# Fitting a minibinder to Salmonella typhi protein t2655

This site posed a mixed chemical problem: a binder had to cover exposed leucine, methionine and aromatic side chains while accommodating the arginines and glutamates among them. Burying hydrophobic surface is favorable, but burying a charge without a partner is costly.

The target was the P4 prophage-derived uncharacterized protein t2655 from Salmonella typhi, and the binder had 72 residues and two helices. All structures and binding outcomes here were predicted by computation, and none was measured.

Target sequence: MKTPLPPVLRAALYRRAVACAWLTVCERQHRYPHLTLESLEAAIAAELEGFYLRQHGEEKGRQIACALLEDLMESGPLKAAPSLSFLGLVVMDELCARHIKAPVLH

Starting binder: GLSREELQRLLREFINYSQRQIEEFFDRVFRRIREAGLSDEIREEFLELARGFQEFWRQMHREGLEAVAALN

The predicted pose of the binder on its target:
């Protein structure tokens, strides 16, 4: 990775990694009750590594993920403002959990 | 390192993958809303809210792909 990503693209990738990490927590039927910056960062790293390892194998995939994570973490996870898109995921999950319960989602 | 074309491909892969996960999430949300036995008024309010969030993600999807294509 010789050329740094443009800020707009870096922010877009960060938001998507956050969303995917959060969705992974939701699929375990649990909002992340101890959502801290450090635990979110670990989940983001795991999501990116998992994706690229699945697509490109352990050696190549890890190289890709490490290069992208270095770029993304340079700005820090909290430097990006919360977006309406991420807020929308959290709000809809909360509303479904509190007010729209289904005993089983098949 | 990576060529520009390889970087563009790798970024598109993740952008498209993440969008599929987000679309699947909204499909589950819509299903929950429709199955919850809510009053018509409350149901339509939740559906409208969910569609607004989904549309915002869809717009971000297009903008993200455009940003990848604009890499030099």

Each step made substitutions in the reference, the best binder so far, and was compared with it.

## Step 1: F46A/M60Y

We begin on binder helix 2, where F46 rested against target L95 and I100, and M60 grazed target R15, R16 and S85. Versus the reference, F46A/M60Y was predicted to bind worse. Y60 hydrogen-bonded to target R15 and the A12 backbone, but A46 merely brushed target M92. The lost packing may have outweighed the new bonds.

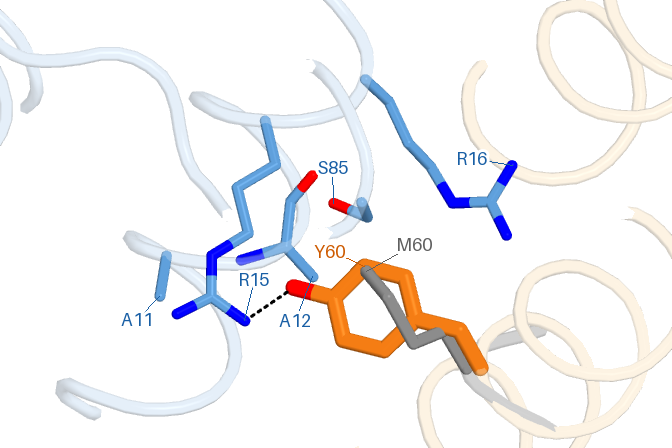
M60Y near target A12, R15, R16 and S85, with the old side chain gray, the new one orange and target residues blue. Throughout, dashed lines are the polar contacts of just the one model drawn; the discussion ignores those that don't recur across predictions.

## Step 2: R32M/A36N/F56H

On helix 1, R32 touched target C96 and A36 touched target I100; on helix 2, F56 met target L84 and S85. When modeled, R32M/A36N/F56H appeared to leave binding unaffected. M32 and N36 kept those partners, while H56 traded target L84 for a hydrogen bond to S85, perhaps an even exchange.

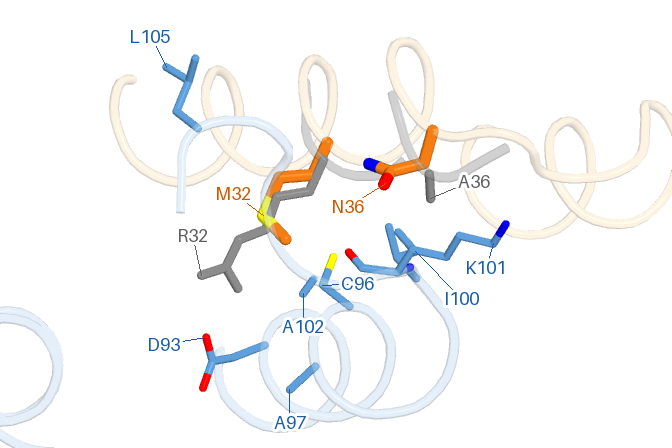
R32M/A36N near target C96 and I100.

## Step 3: W57N

W57, on helix 2, lay against target R16, A19, S85 and L89 and hydrogen-bonded to the S85 backbone. With W57N, predicted binding deteriorated sharply. No reliable complex emerged, but asparagine presumably could not replace a broad ring that supplied both packing and a hydrogen bond.

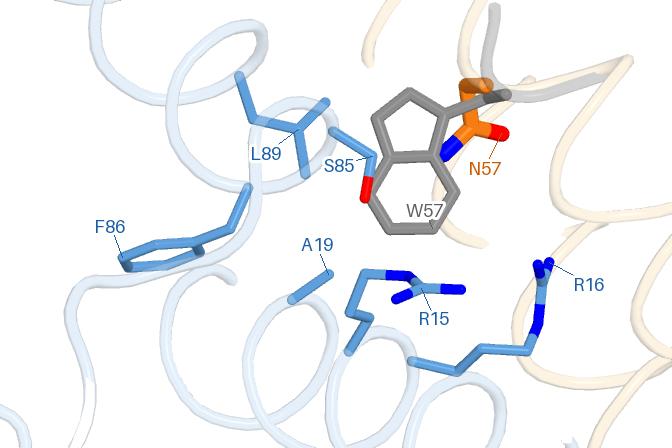
W57N near target R16, A19, S85 and L89.

## Step 4: F56L

Binder F56 leaned on target L84 and S85. Once F56L was made, the binder was expected to grip slightly more tightly, and it became the reference. Leucine kept both partners, and binder M60 settled against target R15. A smaller hydrophobic group may have fitted more comfortably.

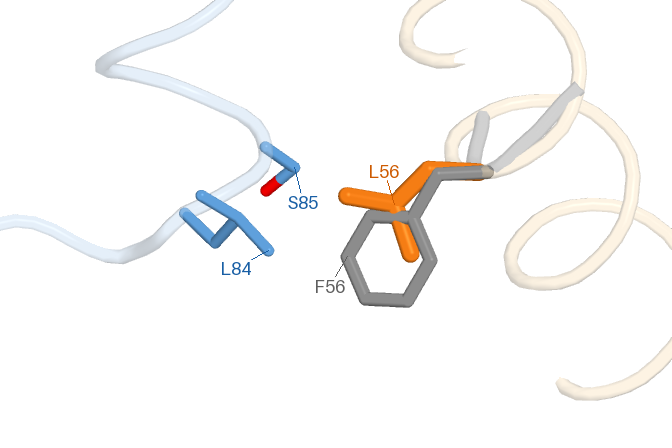
F56L beside target L84 and S85.

## Step 5: Q21R/G64E

Q21, on helix 1, only brushed target L23, and G64, on helix 2, scarcely reached target L9. Q21R/G64E was predicted to bind better than the reference and was carried forward.

R21 formed salt bridges with target E27 and E47, hydrogen-bonded to T24 and the C20 backbone, and lay against L23. Binder E64 paired with target R15 and R16 and touched A12. Matching charges at both patches probably helped, though neither substitution was tested alone.

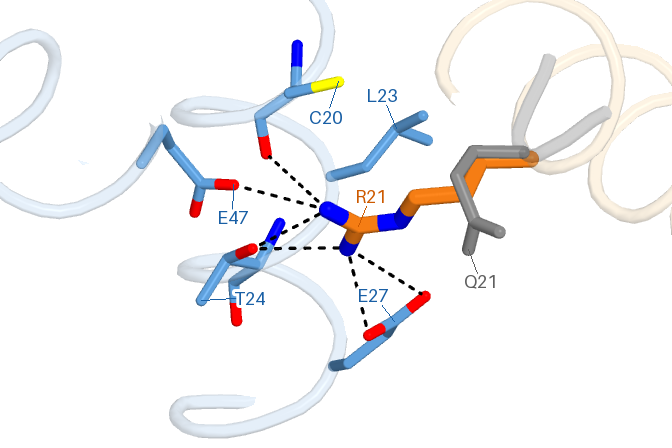
Q21R among target C20, L23, T24, E27 and E47.

## Step 6: F14V/S18E

On helix 1, F14 nestled among target L13, R16, A17, C20, L48, F51 and Y52, while S18 hydrogen-bonded to target R16. In the model, F14V/S18E appeared to impair binding severely. V14 reached only target F51 and Y52. E18 touched target R16 and C20 but, despite its charge, formed no salt bridge and lost the hydrogen bond. Either loss could have mattered.

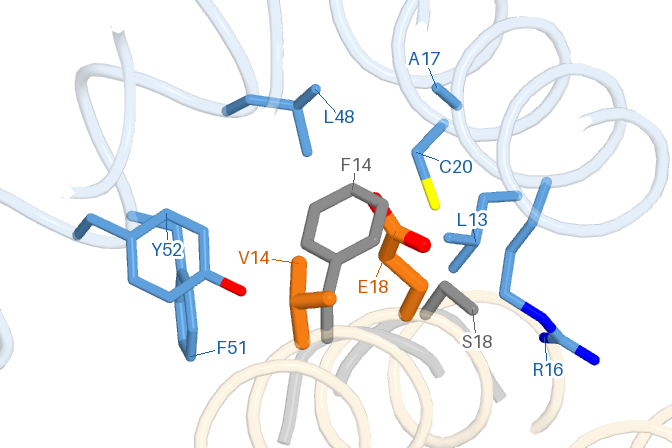
F14V/S18E near target R16, C20, F51 and Y52.

## Step 7: F25N/F53W/L56M

F25, on helix 1, covered target W22, L23, L89, M92 and D93. On helix 2, F53 met target G88, V91 and M92, and L56 met target L84 and S85. With F25N/F53W/L56M, predicted binding deteriorated. N25 kept only target L23, W53 shifted to target L84, S85 and G88, and M56 kept only target S85. Withdrawing two rings from target M92 was one plausible cause.

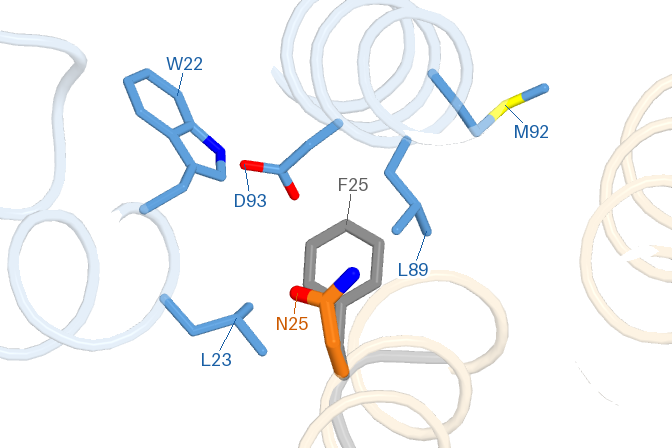
F25N near target W22, L23, L89 and M92.

## Step 8: F14W/R21V

Binder F14 occupied its largely hydrophobic pocket, and R21 bridged target E27 and E47. After F14W/R21V, the expected grip was far looser than the reference's. W14 kept much of the pocket, losing target C20 and Y52 and gaining E47, while V21 touched only target C20. The missing salt bridges, the bulkier ring or both may have been responsible.

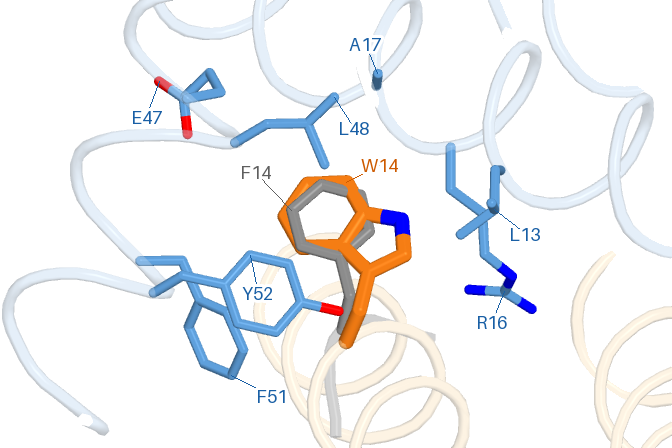
F14W among target L13, E47, L48, F51 and Y52.

## Step 9: I15W/Q19S/F26V

Along helix 1, I15 and Q19 contacted target R16, and F26 contacted target L89. I15W/Q19S/F26V was predicted to bind about as well as the reference. W15 added target A12 and L13, S19 preserved a hydrogen bond to target R16, and V26 almost let go of target L89. Gains and losses may have balanced.

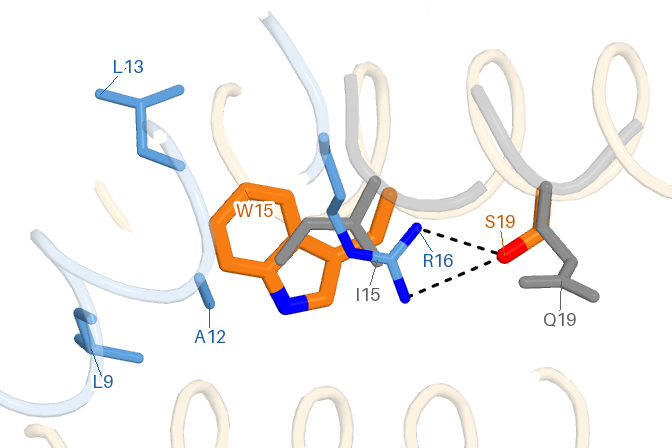
I15W/Q19S near target A12, L13 and R16.

## Step 10: S18Y

The binder's small S18 sat against target R16 and hydrogen-bonded to it. Modeled alone, S18Y appeared to impair binding greatly. The binder could not be placed with confidence, so crowding by the rigid ring remained only a possible explanation.

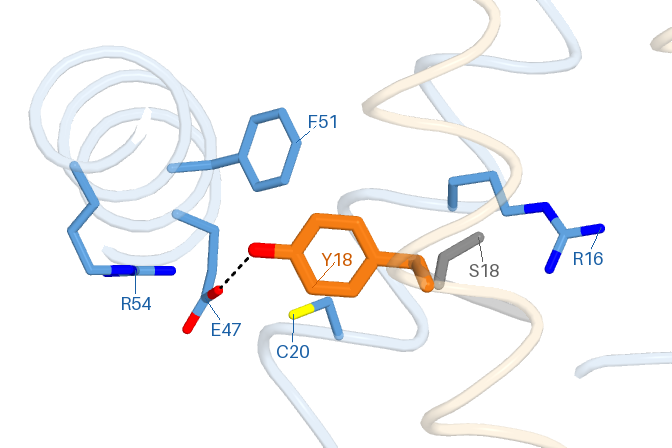
S18Y with target R16, C20, E47 and F51.

## Step 11: G1L/F53S

G1, at the binder's tip, had no steady partner, whereas F53 covered target G88, V91 and M92. With G1L/F53S, predicted binding slipped slightly. L1 made a backbone hydrogen bond with target M1, but S53 only skimmed the surface. Lost aromatic packing seemed the likelier cost.

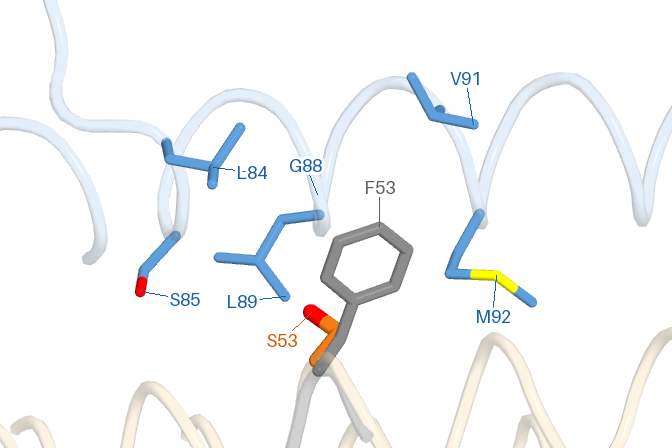
F53S near target G88, V91 and M92.

## Step 12: E13V

E13, on helix 1, touched target F51 and hydrogen-bonded to target H56. Once E13V was made, the binder was expected to hold more loosely. Valine retained target F51 but had no polar group for H56, suggesting that the hydrogen bond mattered.

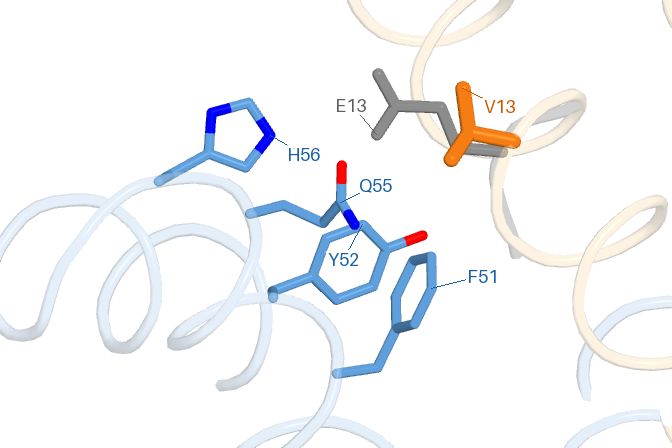
E13V beside target F51 and H56.

## Step 13: L49P

L49, on helix 2, rested on target M92. Versus the reference, L49P was predicted to bind about equally well. P49 still touched that methionine, although binder F25 and V29 lost it. Proline usually strains a helix, and the contacts did not explain this tolerance.

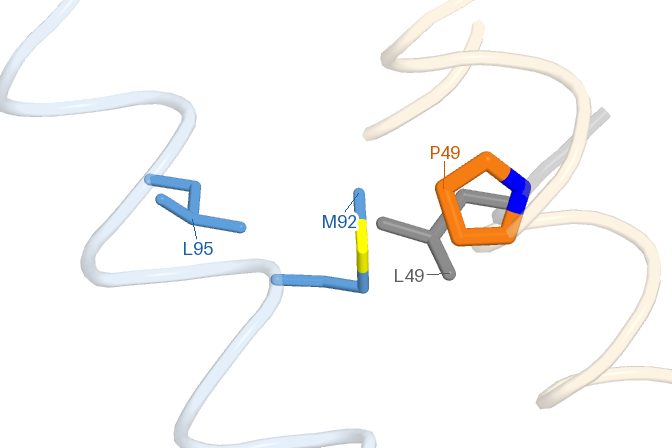
L49P near target M92 and L95.

## Step 14: S18Q

We return to binder S18 and its hydrogen bond with target R16. In the model, S18Q appeared to leave binding unaffected. Glutamine kept the bond and also touched target C20, so a longer side chain seemed acceptable if it still bonded to the arginine.

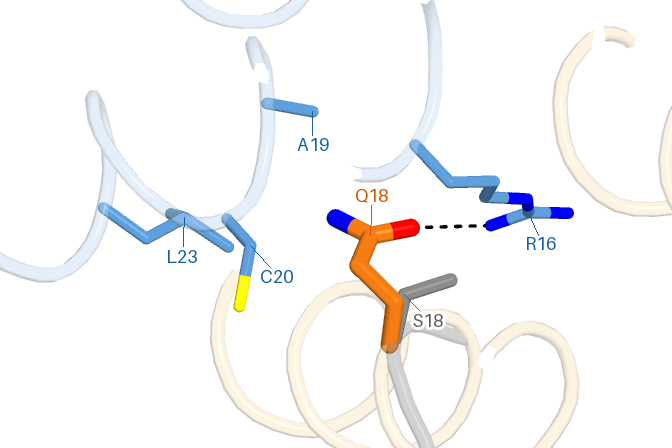
S18Q beside target R16 and C20.

## Step 15: L7S

L7, early in helix 1, touched target L5. With L7S, predicted binding persisted essentially unchanged. Serine met target M1 instead, and binder L11 picked up target L5, suggesting an adaptable edge of the interface.

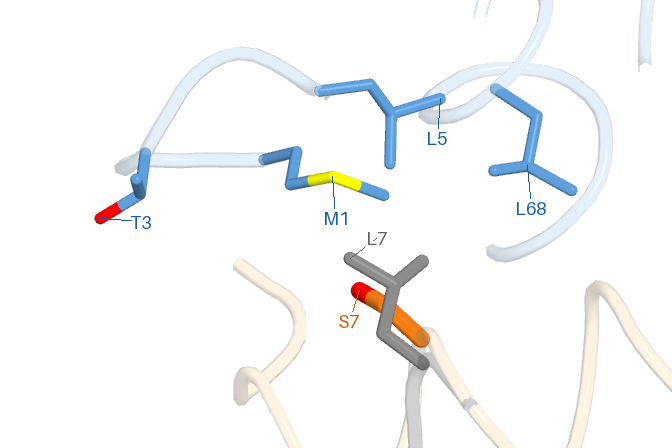
L7S near target M1, T3 and L5.

## Step 16: S18L/F25M

Binder S18 bonded to target R16, while F25 spanned target W22, L23, L89, M92 and D93. After S18L/F25M, the expected grip was far weaker, and no trustworthy arrangement emerged. Leucine's side chain could not have hydrogen-bonded to the arginine, but losing the ring at position 25 may also have contributed.

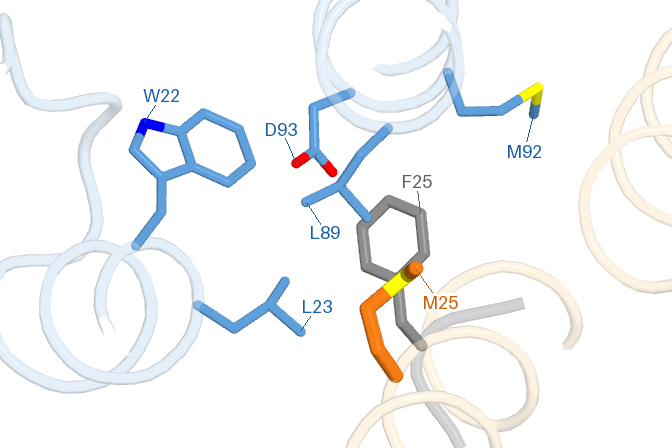
F25M near target W22, L23, L89, M92 and D93.

## Step 17: L10I/F25H/V29T

On helix 1, L10 met target Y52, H56 and I64, F25 covered the patch around target L89 and M92, and V29 met target M92 and C96. L10I/F25H/V29T was predicted to bind as well as the reference, or nearly so. I10 kept target Y52 and I64, while T29 made only glancing contact. H25 retained target W22, L23 and L89 and hydrogen-bonded to D93, so a polar ring could apparently serve here.

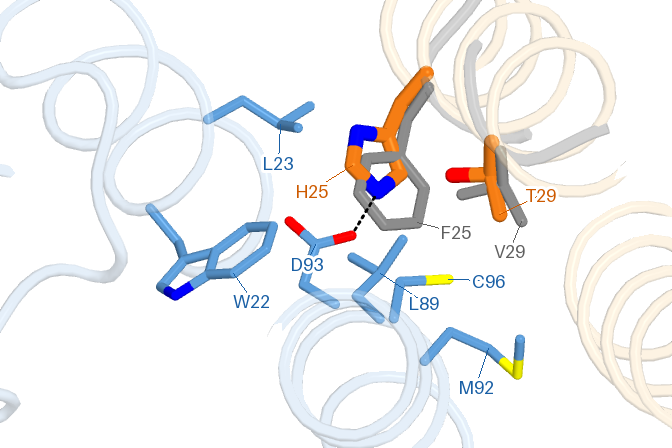
F25H/V29T near target L89, M92, D93 and C96.

## Step 18: R21K

Binder R21 engaged target C20, L23, T24, E27 and E47. When modeled, R21K appeared to make little difference to binding. Lysine kept target L23, the T24 hydrogen bond and the E47 salt bridge, suggesting that a long, positive side chain sufficed.

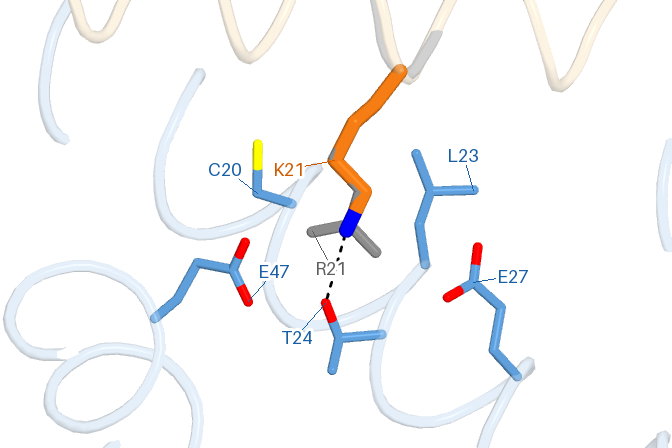
R21K among target L23, T24, E27 and E47.

## Step 19: L2F/L56I/M60Q

L2, in the binder's opening loop, had no steady partner; L56 touched target L84 and S85, and M60 touched target R15 and S85. With L2F/L56I/M60Q, predicted binding improved slightly, and this became the reference. F2 reached target I64 and A67, I56 kept both partners, and Q60 kept target R15. The added hydrophobic contact may have helped, but no substitution was isolated.

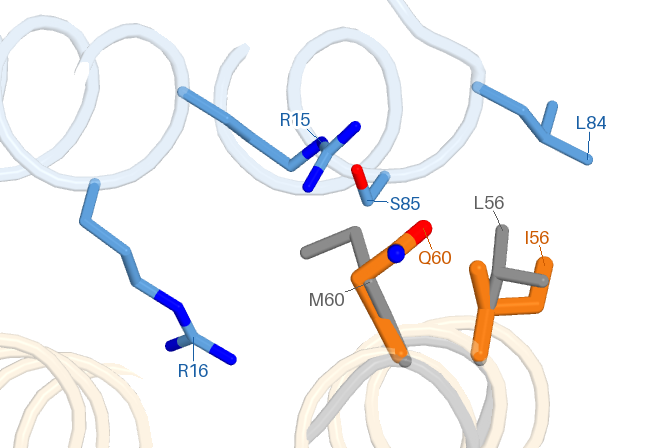
L56I/M60Q near target R15, R16, L84 and S85.

## The resulting design: L2F/Q21R/F56I/M60Q/G64E

The design from step 19 was the best overall, and it was predicted to bind far better than the start.

Final binder: GFSREELQRLLREFINYSQRRIEEFFDRVFRRIREAGLSDEIREEFLELARGFQEIWRQQHREELEAVAALN

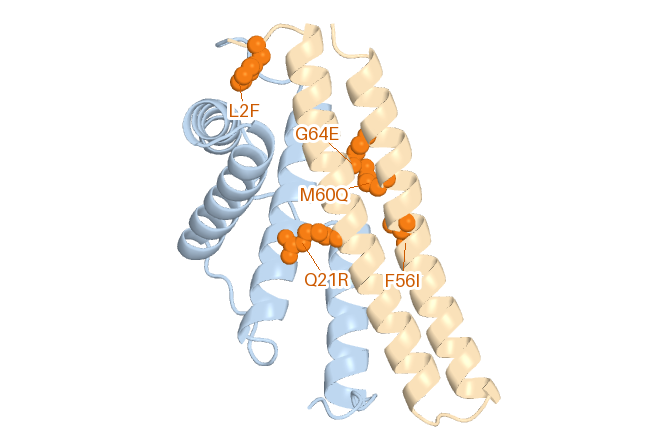
The whole final complex, with the target pale blue, the binder pale orange and side chains that differ from the start as orange spheres.

So what did this target want? The predictions favored an aromatic core on the binder: W57 against target R16, A19, S85 and L89, F14 in the pocket by target L48 and F51, and a ring at position 25. Binder F46 and F53 extended the hydrophobic cover. Of these positions, only 57 was tested alone.

Around that core, they favored matched polar partners: arginine or lysine at binder 21 for target E47, glutamate at 64 for target R15 and R16, glutamate at 13 for target H56, and serine or glutamine at 18 for target R16. Leucine or isoleucine suited binder 56, while positions 7, 15, 19, 26, 32 and 36 tolerated the substitutions tried.

The predictions argued against shrinking the core aromatics, placing tyrosine or probably leucine at binder 18, and replacing the charged partners at 13 or 21 with valine.